# Minibinder mutations against a DUF5040 domain-containing protein

A tryptophan marks this site on the target, a DUF5040 domain-containing protein. It sits beside a histidine on a strand, among loops bearing serine, glycine and arginine.

Target sequence: MKKLLTLLLALPLLWGHAAAQENAKYTILLTGASFASPQNGWFEIGCRQLDARAINRAIGGESIADTANRMAEGTLWNAGELDEMDALVIMQVHNRDVSATGGLKEKYTDYTTPFDRSNYAAAFDYVIKRYQSECYALKDDPKSKYYGTKSGKPAVIVLCTDWHDARTTYNAAIRRLAARWGLPLVEFDRNIGFSKDTPNPATGTQQSLLHAQDTQTIEGVAYGWHPQRGQDKYIQQRMAAIFTDTMRRILPAK

Starting 90-residue minibinder: MDLERIMRLDEESFKRGFRRFIKKFNKRHGIPETERELDEYVSDVAYDAEPFSDGEGSPDEFEAFLRLSVYGISDDELEELLRELRREVR

The two are predicted to dock like this:
């Protein structure tokens, strides 16, 4: 209930947090799909712990192609938000994107916009490059606090694994991408407190099922799919702790 | 149509209506999708839609949610989506 209105339509900006947002030490923007959306809560919890304004633009069902298209159209963030952002966090766990493309390429030079949802690897490459380019370009924007600097705004991009280790292909691909670009990675899957190799000893089934809202089947085995919703859920609080720990190594002193 | 009644659909009813729409949308727009990929998309959107079913949010917020959940949806296509969801009301 309490978590629901923060999930949609940037509702946190409408719910009386303006003064806290003005005084926040950092501004962090999250994009992604249902694992990242405000319905969850881990991002909002983590941002509070970091003294950060949380801008959650994740949308259930979204692919990285959709994210890329919103960036290309200028609708993912406004100019003020871009200027204020200290980090772009991406949690784009989507089986559709990974399975359709056969993996990530290290380089792309031939983008076509708008991106097709099957065009996962090119879209991801575009998102990274576009954010880096926009941050650099702020040095030339007279309205930016980075106007006249040598290098514009430092482009801090942070990637995320799935919340547990069942989506092996996605988790491997995102690690390769993070390594390719030198990006920090929030390793939920390695810090969540269980693994697919260690079933619940009481039931013989996967421990992710204890913390899931729904189930998925991978190679005949049932796992948790979406984490339980809400900031009051253990799993969201666990994810928030992992996220916060990672970000504290990344965000500059202010 | 009464947008308030549509936004109160339970999860399974929402999934059925949304699935019928998105299959047509994807075919119209040449977006390839297996049945499994379609089920994943529908479940991801339904995960975010549940607050409306529980009585939270406004009709305007629900409409905006649908627009955001289907990248590139036109006004005519949104009306089509709402008609598919309406078929699940009662």
């Amino acid at each position: 209930m309490k978590k629901l209105l923060t999930l949609l339509l940037a509702l946190p900006l409408l719910w009386g947090h303006a003064a806290a947002q003005e005084n926040a030490k950092y501004t962090i923007l999250l994009t992604g799909a249902s694992f990242a959306s405000p319905q969850n809560g881990w991002f909002e919890i983590g941002c509070r712990q970091l003294d950060a304004r949380a801008i959650n633009r994740a949308i259930g069902g979204e692919s990285i192609a959709d994210t890329a298209n919103r960036m290309a159209e200028g609708t993912l963030w406004n100019a003020g938000e871009l200027d204020e952002m200290d980090a772009l966090v991406i949690m784009q766990v989507h089986n559709r994107d990974v399975s359709a493309t056969g993996g990530l390429k290290e380089k792309y030079t031939d983008y076509t916009t708008p991106f097709d949802r099957s065009n996962y690897a090119a879209a991801f490459d575009y998102v990274i490059k576009r954010y880096q380019s926009e941050c650099y370009a702020l040095k030339d924007d007279p309205k930016s606090k980075y106007y006249g600097t040598k290098s514009g705004k430092p482009a801090v991009i942070v990637l995320c694994t799935d919340w547990h280790d069942a989506r092996t292909t996605y988790n491997a691909a995102i690690r390769r991408l993070a390594a390719r670009w030198g990006l920090p990675l929030v390793e939920f899957d390695r810090n969540i407190g269980f693994s697919k190799d260690t079933p619940n000893p009481a039931t013989g089934t996967q421990q992710s099922l204890l913390h899931a809202q729904d189930t998925q089947t991978i190679e005949g085995v049932a796992y948790g799919w979406h984490p339980q919703r809400g900031q009051d859920k253990y799993i969201q609080q666990r994810m928030a702790a992992i996220f916060t720990d990672t970000m504290r190594r990344i965000l500059p002193a202010k | 149509m009464d947008l308030e009644r549509i936004m109160r659909l339970d999860e399974e009813s929402f999934k059925r209506g949304f699935r019928r729409f998105i299959k047509k949308f994807n075919k119209r727009h040449g977006i390839p999708e297996t049945e499994r990929e379609l089920d994943e998309y529908v479940s991801d959107v339904a995960y975010d839609a549940e607050p409306f079913s529980d009585g939270e949010g406004s009709p305007d917020e629900f409409e905006a949610f649908l627009r955001l959940s289907v990248y590139g949806i036109s006004d005519d296509e949104l009306e089509e989506l709402l008609r598919e969801l309406r078929r699940e009301v009662r």

All structures and binding outcomes here are computed, not measured. Each candidate adds mutations to the incumbent, the best binder so far.

## Helix 3 and its flanks

The first candidate carries R36L, S43I and Y47Q, all in helix 3. Arg36 grazes the target, Ser43 rests on target Trp225, and Tyr47 lies against target Ser34, Gln213, His226 and Arg229. Predicted engagement is greatly reduced. No reliable placement emerges, so lost Tyr47 packing is only one possible cause.

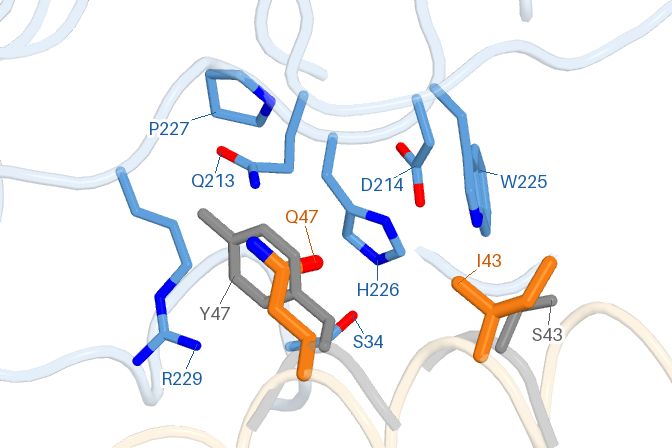
Y47Q and S43I near target Trp225, His226 and Arg229, with old side chains gray, new ones orange and target residues blue. Here and below, any dashes link polar atoms that lie close in one sampled model; only those that persist from model to model count as bonds in the text.

Next, I31W changes a loop residue without lasting target contact, and S69L changes a helix 4 serine that brushes target Ile59, Gly60 and Arg117. The computed call is strongly unfavorable. The binding geometry is unresolved, though leucine may crowd the surface near Ile59.

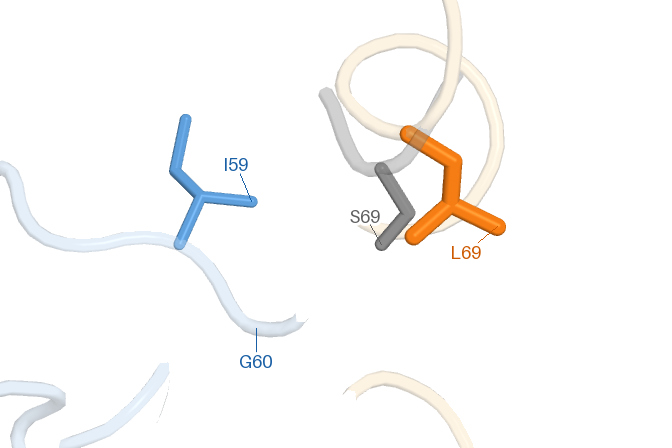
S69L, overlaid on the incumbent's pose, beside target Ile59 and Gly60.

E33V, E40Y and Y41D come together. Loop residue Glu33 skims target Arg96. In helix 3, Glu40 hydrogen-bonds to target Asn95, and Tyr41 leans on target Gly61 and Arg117. With these mutations, the binder is predicted to underperform the incumbent. It cannot be placed with confidence, and losing either helix 3 interaction could contribute.

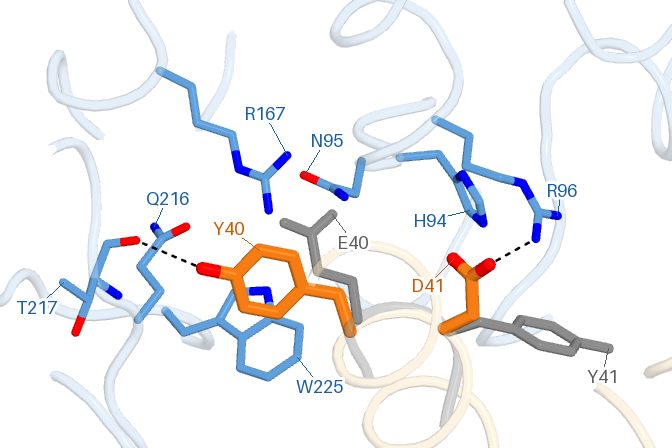
E40Y and Y41D with target Asn95, Arg96, Arg167 and Trp225.

R36H, Y41E and Y71T revisit the lightly engaged Arg36 and the packed Tyr41, and also alter loop residue Tyr71, which lies along target Asp66, Asn69 and Arg70 and hydrogen-bonds to target Glu73. As modelled, the set appears to impair binding. New contacts are uncertain, but removing either aromatic ring may cost packing.

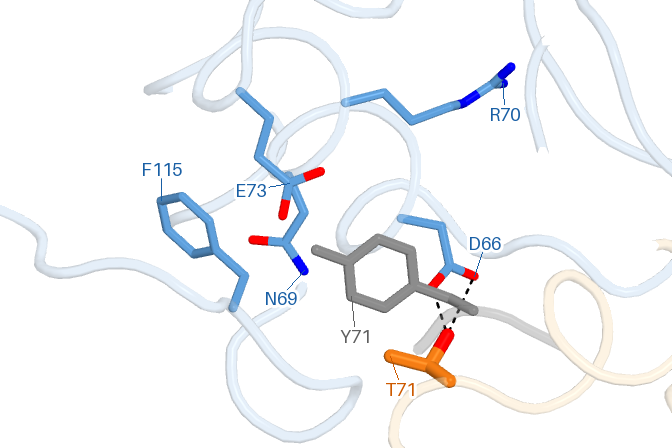
Y71T near target Asp66, Asn69, Arg70 and Glu73.

P32K, E33M and R36E span the entry to helix 3. Pro32 and Glu33 graze target Arg96, while Arg36 brushes target Asn95, Thr217 and Ile218. Predicted engagement improves, and this candidate becomes the incumbent. None of the new residues holds a steady contact, but the binder shifts: its Asp44 meets target Gly60, and its Tyr41 leaves target Arg117. An acid at position 36 may suit this arginine-rich site, although the contacts do not establish a cause.

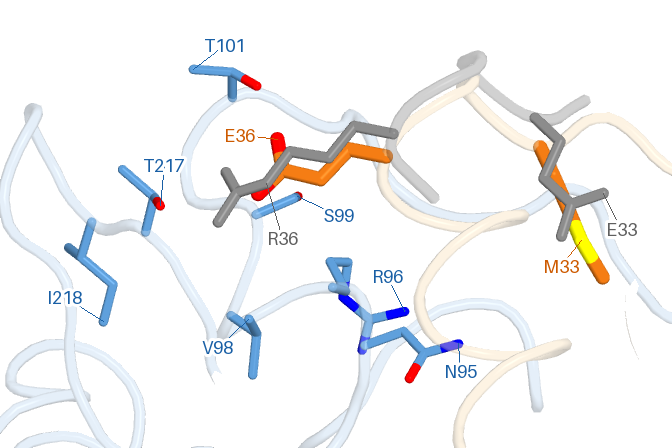
R36E and E33M with target Asn95, Arg96, Thr217 and Ile218.

## Facing the target's serine and glycine loops

E40L and D48Q in helix 3 join F65L in helix 4. Glu40 forms a salt bridge with target Arg167, Asp48 hydrogen-bonds to the target's Ser37 and Gly60 backbone, and Phe65 touches target Trp15. The predicted verdict is strongly unfavorable. No dependable complex results. The lost carboxylates are plausible causes, but their effects cannot be separated from F65L.

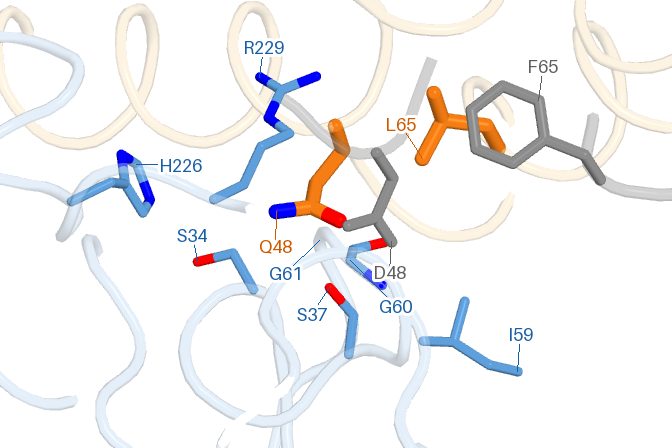
D48Q and F65L with target Ser37, Ile59 and Gly60.

The next candidate combines F52S, E56K and S69E. Phe52 in helix 3 skims target Trp15, loop residue Glu56 has no stable partner, and Ser69 grazes target Ile59. This binder is expected to fall far short of the incumbent. Its placement is uncertain. Serine might weaken the binder's own packing, or glutamate might fit poorly beside Ile59.

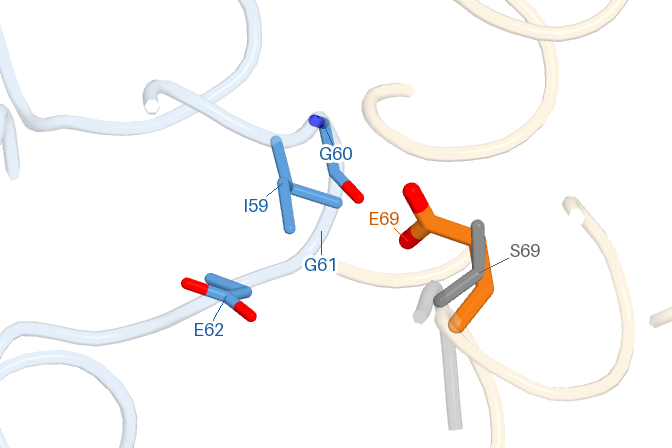
S69E beside target Ile59, Gly60, Gly61 and Glu62.

E37D and Y47L both lie in helix 3. Glu37 just reaches target Arg96, while Tyr47 spreads across target Ser34, Pro38, Gln213, His226 and Arg229. Modelled binding appears about the same, and the incumbent stays. Asp37 now rests against Arg96, and Leu47 keeps contact with His226 and Arg229, including the hydrogen bond from its own backbone to Arg229. In the shifted pose, binder Asp48 gains a salt bridge to that arginine as binder Glu50 loses one. Such exchanges may offset the missing ring.

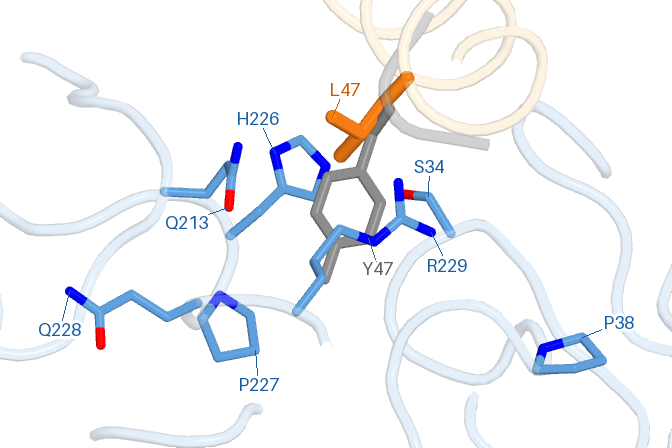
Y47L among target Ser34, Pro38, His226 and Arg229.

D44Y and D48Q replace aspartates a turn apart on helix 3. Asp44 hydrogen-bonds to target Ser34 and His226, and Asp48 to target Ser37 and Gly60. Computed engagement is reduced. Without a trustworthy pose the reason is tentative, but short carboxylates probably fit these hydrogen-bond donors better than larger neutral groups.

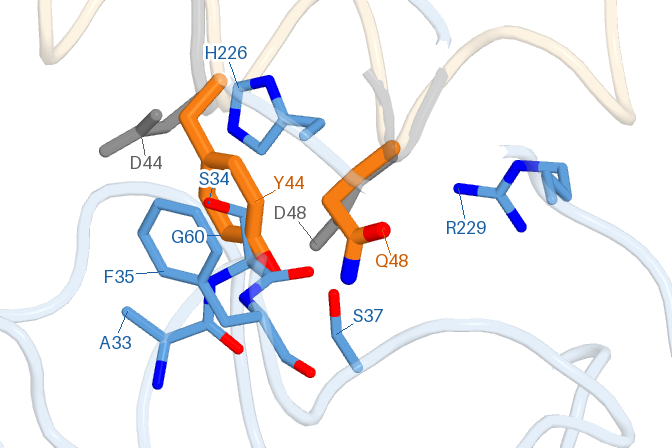
D44Y and D48Q, overlaid on the incumbent's pose, near target Ser34, Ser37, Gly60 and His226.

## Helix 2 and the face of helix 3

E11S and I22A alter helix 2. Glu11 sits near the like-charged target Asp214, and Ile22 has no persistent target contact. With both in place, the binder is predicted to outperform the incumbent by a wide margin, and replaces it. Neither new residue engages the target steadily. Elsewhere, binder Tyr47, Asp48 and Tyr71 gain contacts with target Asn40, Gln39 and Asp66, respectively. Relief of charge repulsion is a reasonable explanation, though I22A may also contribute.

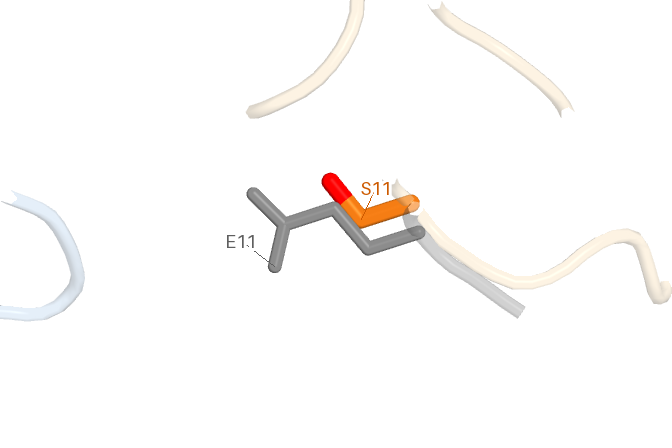
E11S, with no target residue close enough to be drawn.

Y41S and Y47K replace helix 3 tyrosines. Tyr41 covers target Gly61, and Tyr47 nestles among target residues including Asn40, His226 and Arg229. In the model, the pair appears to impair binding severely. No clear pose emerges. Lysine may be repelled by Arg229 where leucine was tolerated, and serine offers little packing surface.

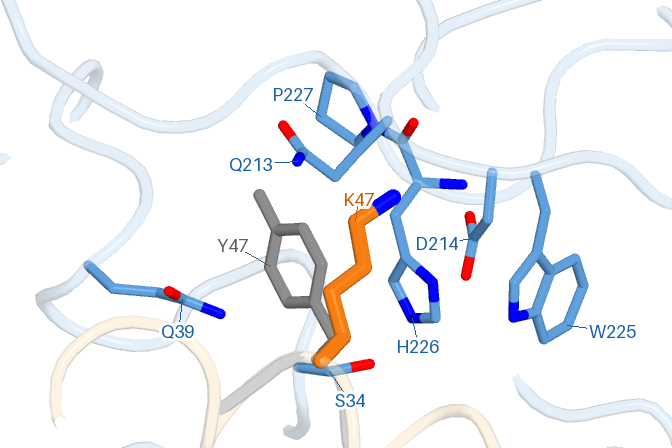
Y47K, overlaid on the incumbent's pose, near target Ser34, Gln213 and His226.

Y47M, P51H and S69W follow. Besides the broadly engaged Tyr47, they replace Pro51 of helix 3, which meets target Trp15, Gln39 and Arg229, and Ser69, which skims target Ile59 and Gly60. Predicted engagement drops sharply. The new contacts are unresolved. Since position 47 has accepted an aliphatic residue before, added bulk at 51 or 69 is also suspect.

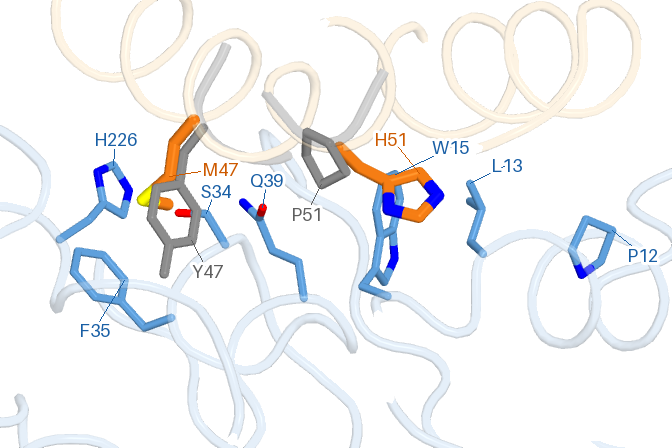
Y47M and P51H, overlaid on the incumbent's pose, near target Trp15, Gln39 and His226.

V45H, D48Y and E50H run along helix 3. Val45 brushes target Gly60 and Gly61, Asp48 hydrogen-bonds to target Ser37, Gln39 and Gly60, and Glu50 pairs with target Arg229. The computed call is heavily unfavorable. The binder finds no convincing position, perhaps because rings crowd the target's loops while acidic contacts disappear.

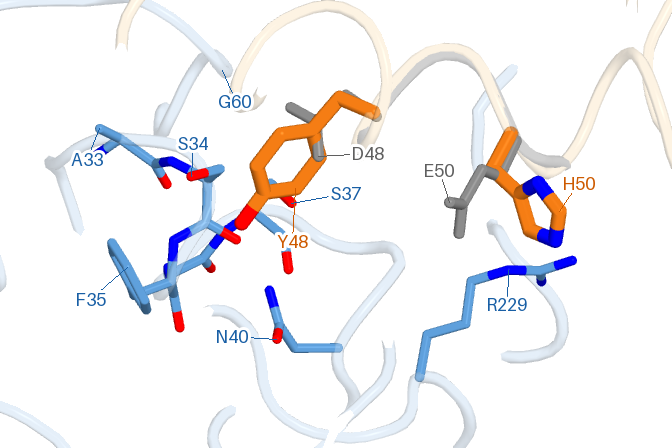
D48Y and E50H, overlaid on the incumbent's pose, near target Ser37, Gly60 and Arg229.

## Helix 4 and its neighbors

F65W and S69A in helix 4 accompany Y71R in the following loop. Phe65 now has no steady target contact, Ser69 grazes target Ile59 and Gly60, and Tyr71 lies along the target helix bearing Glu73. The resulting binder is predicted to outperform the incumbent and is carried forward. Arg71 forms a salt bridge with Glu73, Ala69 just reaches Ile59, and Trp65 remains unengaged. The pose shifts, with binder Tyr47 trading target Asn40 for target Pro38. The new charge pair may help, but no mutation is isolated.

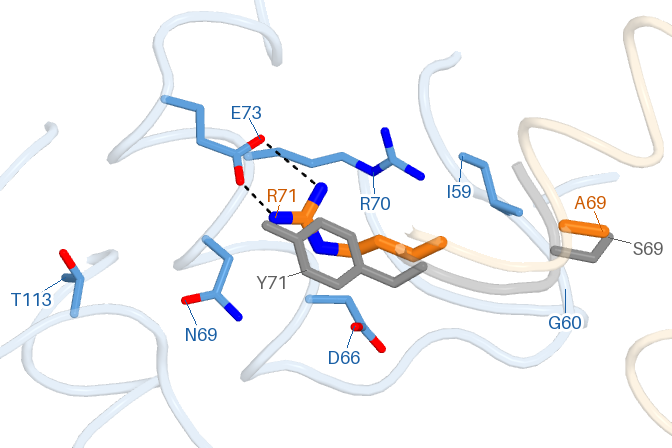
Y71R and S69A with target Ile59, Arg70 and Glu73.

D48S, L68R and G72D come next. Asp48 hydrogen-bonds to target Ser37 and Gly60, Leu68 of helix 4 rests on target Ile59, and loop residue Gly72 has no lasting partner. Modelled binding appears greatly impaired. In a shifted pose, Ser48 keeps the Ser37 bond but loses Gly60, Arg68 only grazes Ile59, and Asp72 makes no steady contact. The lost backbone bond and hydrophobic packing probably outweigh new salt bridges from binder Glu50 and Asp54 to target Arg229.

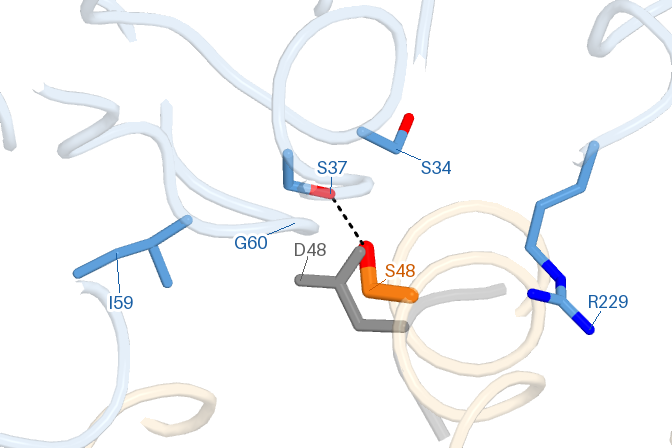
D48S near target Ser34, Ser37 and Gly60.

## The whole interface

The best design carries E11S, I22A, P32K, E33M, R36E, F65W, S69A and Y71R. It is predicted to bind far better than the start, with a confidently modelled interface.

Final sequence: MDLERIMRLDSESFKRGFRRFAKKFNKRHGIKMTEEELDEYVSDVAYDAEPFSDGEGSPDEFEAWLRLAVRGISDDELEELLRELRREVR

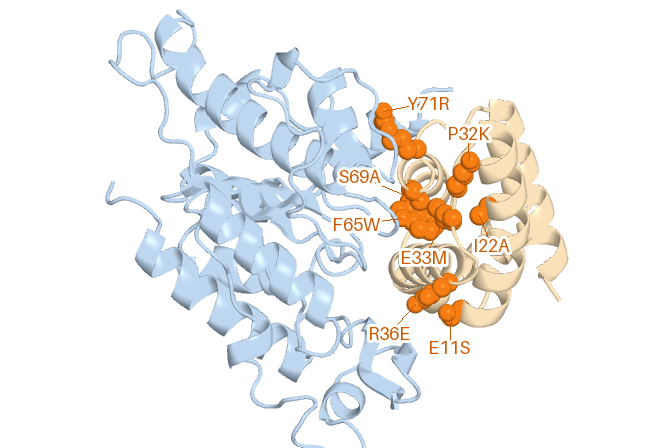
The final complex, with the target pale blue, the binder pale orange and side chains that differ from the start as orange spheres.

The predictions favor an acidic and aromatic face on binder helix 3. Short carboxylates suit its center: Asp44 for target Ser34, Trp225 and His226, and Asp48 for the target's Ser37 and Gly60 backbone. Around them, binder Glu37, Glu40 and Glu50 meet target Arg96, Arg167 and Arg229, respectively. Binder Tyr41, Tyr47 and Pro51 supply packing, with leucine tolerated at 47 alongside E37D.

Beyond that helix, the favored binder has a hydrophobic residue at 68 against target Ile59, a small one at 69, arginine at 71 facing target Glu73, and no acid at 11 near target Asp214. The predictions argue against replacing the central aspartates, Glu40 or Tyr41, enlarging position 69, or putting positive charge at 47 or 68. Because every candidate combines mutations, each single-position preference remains an inference.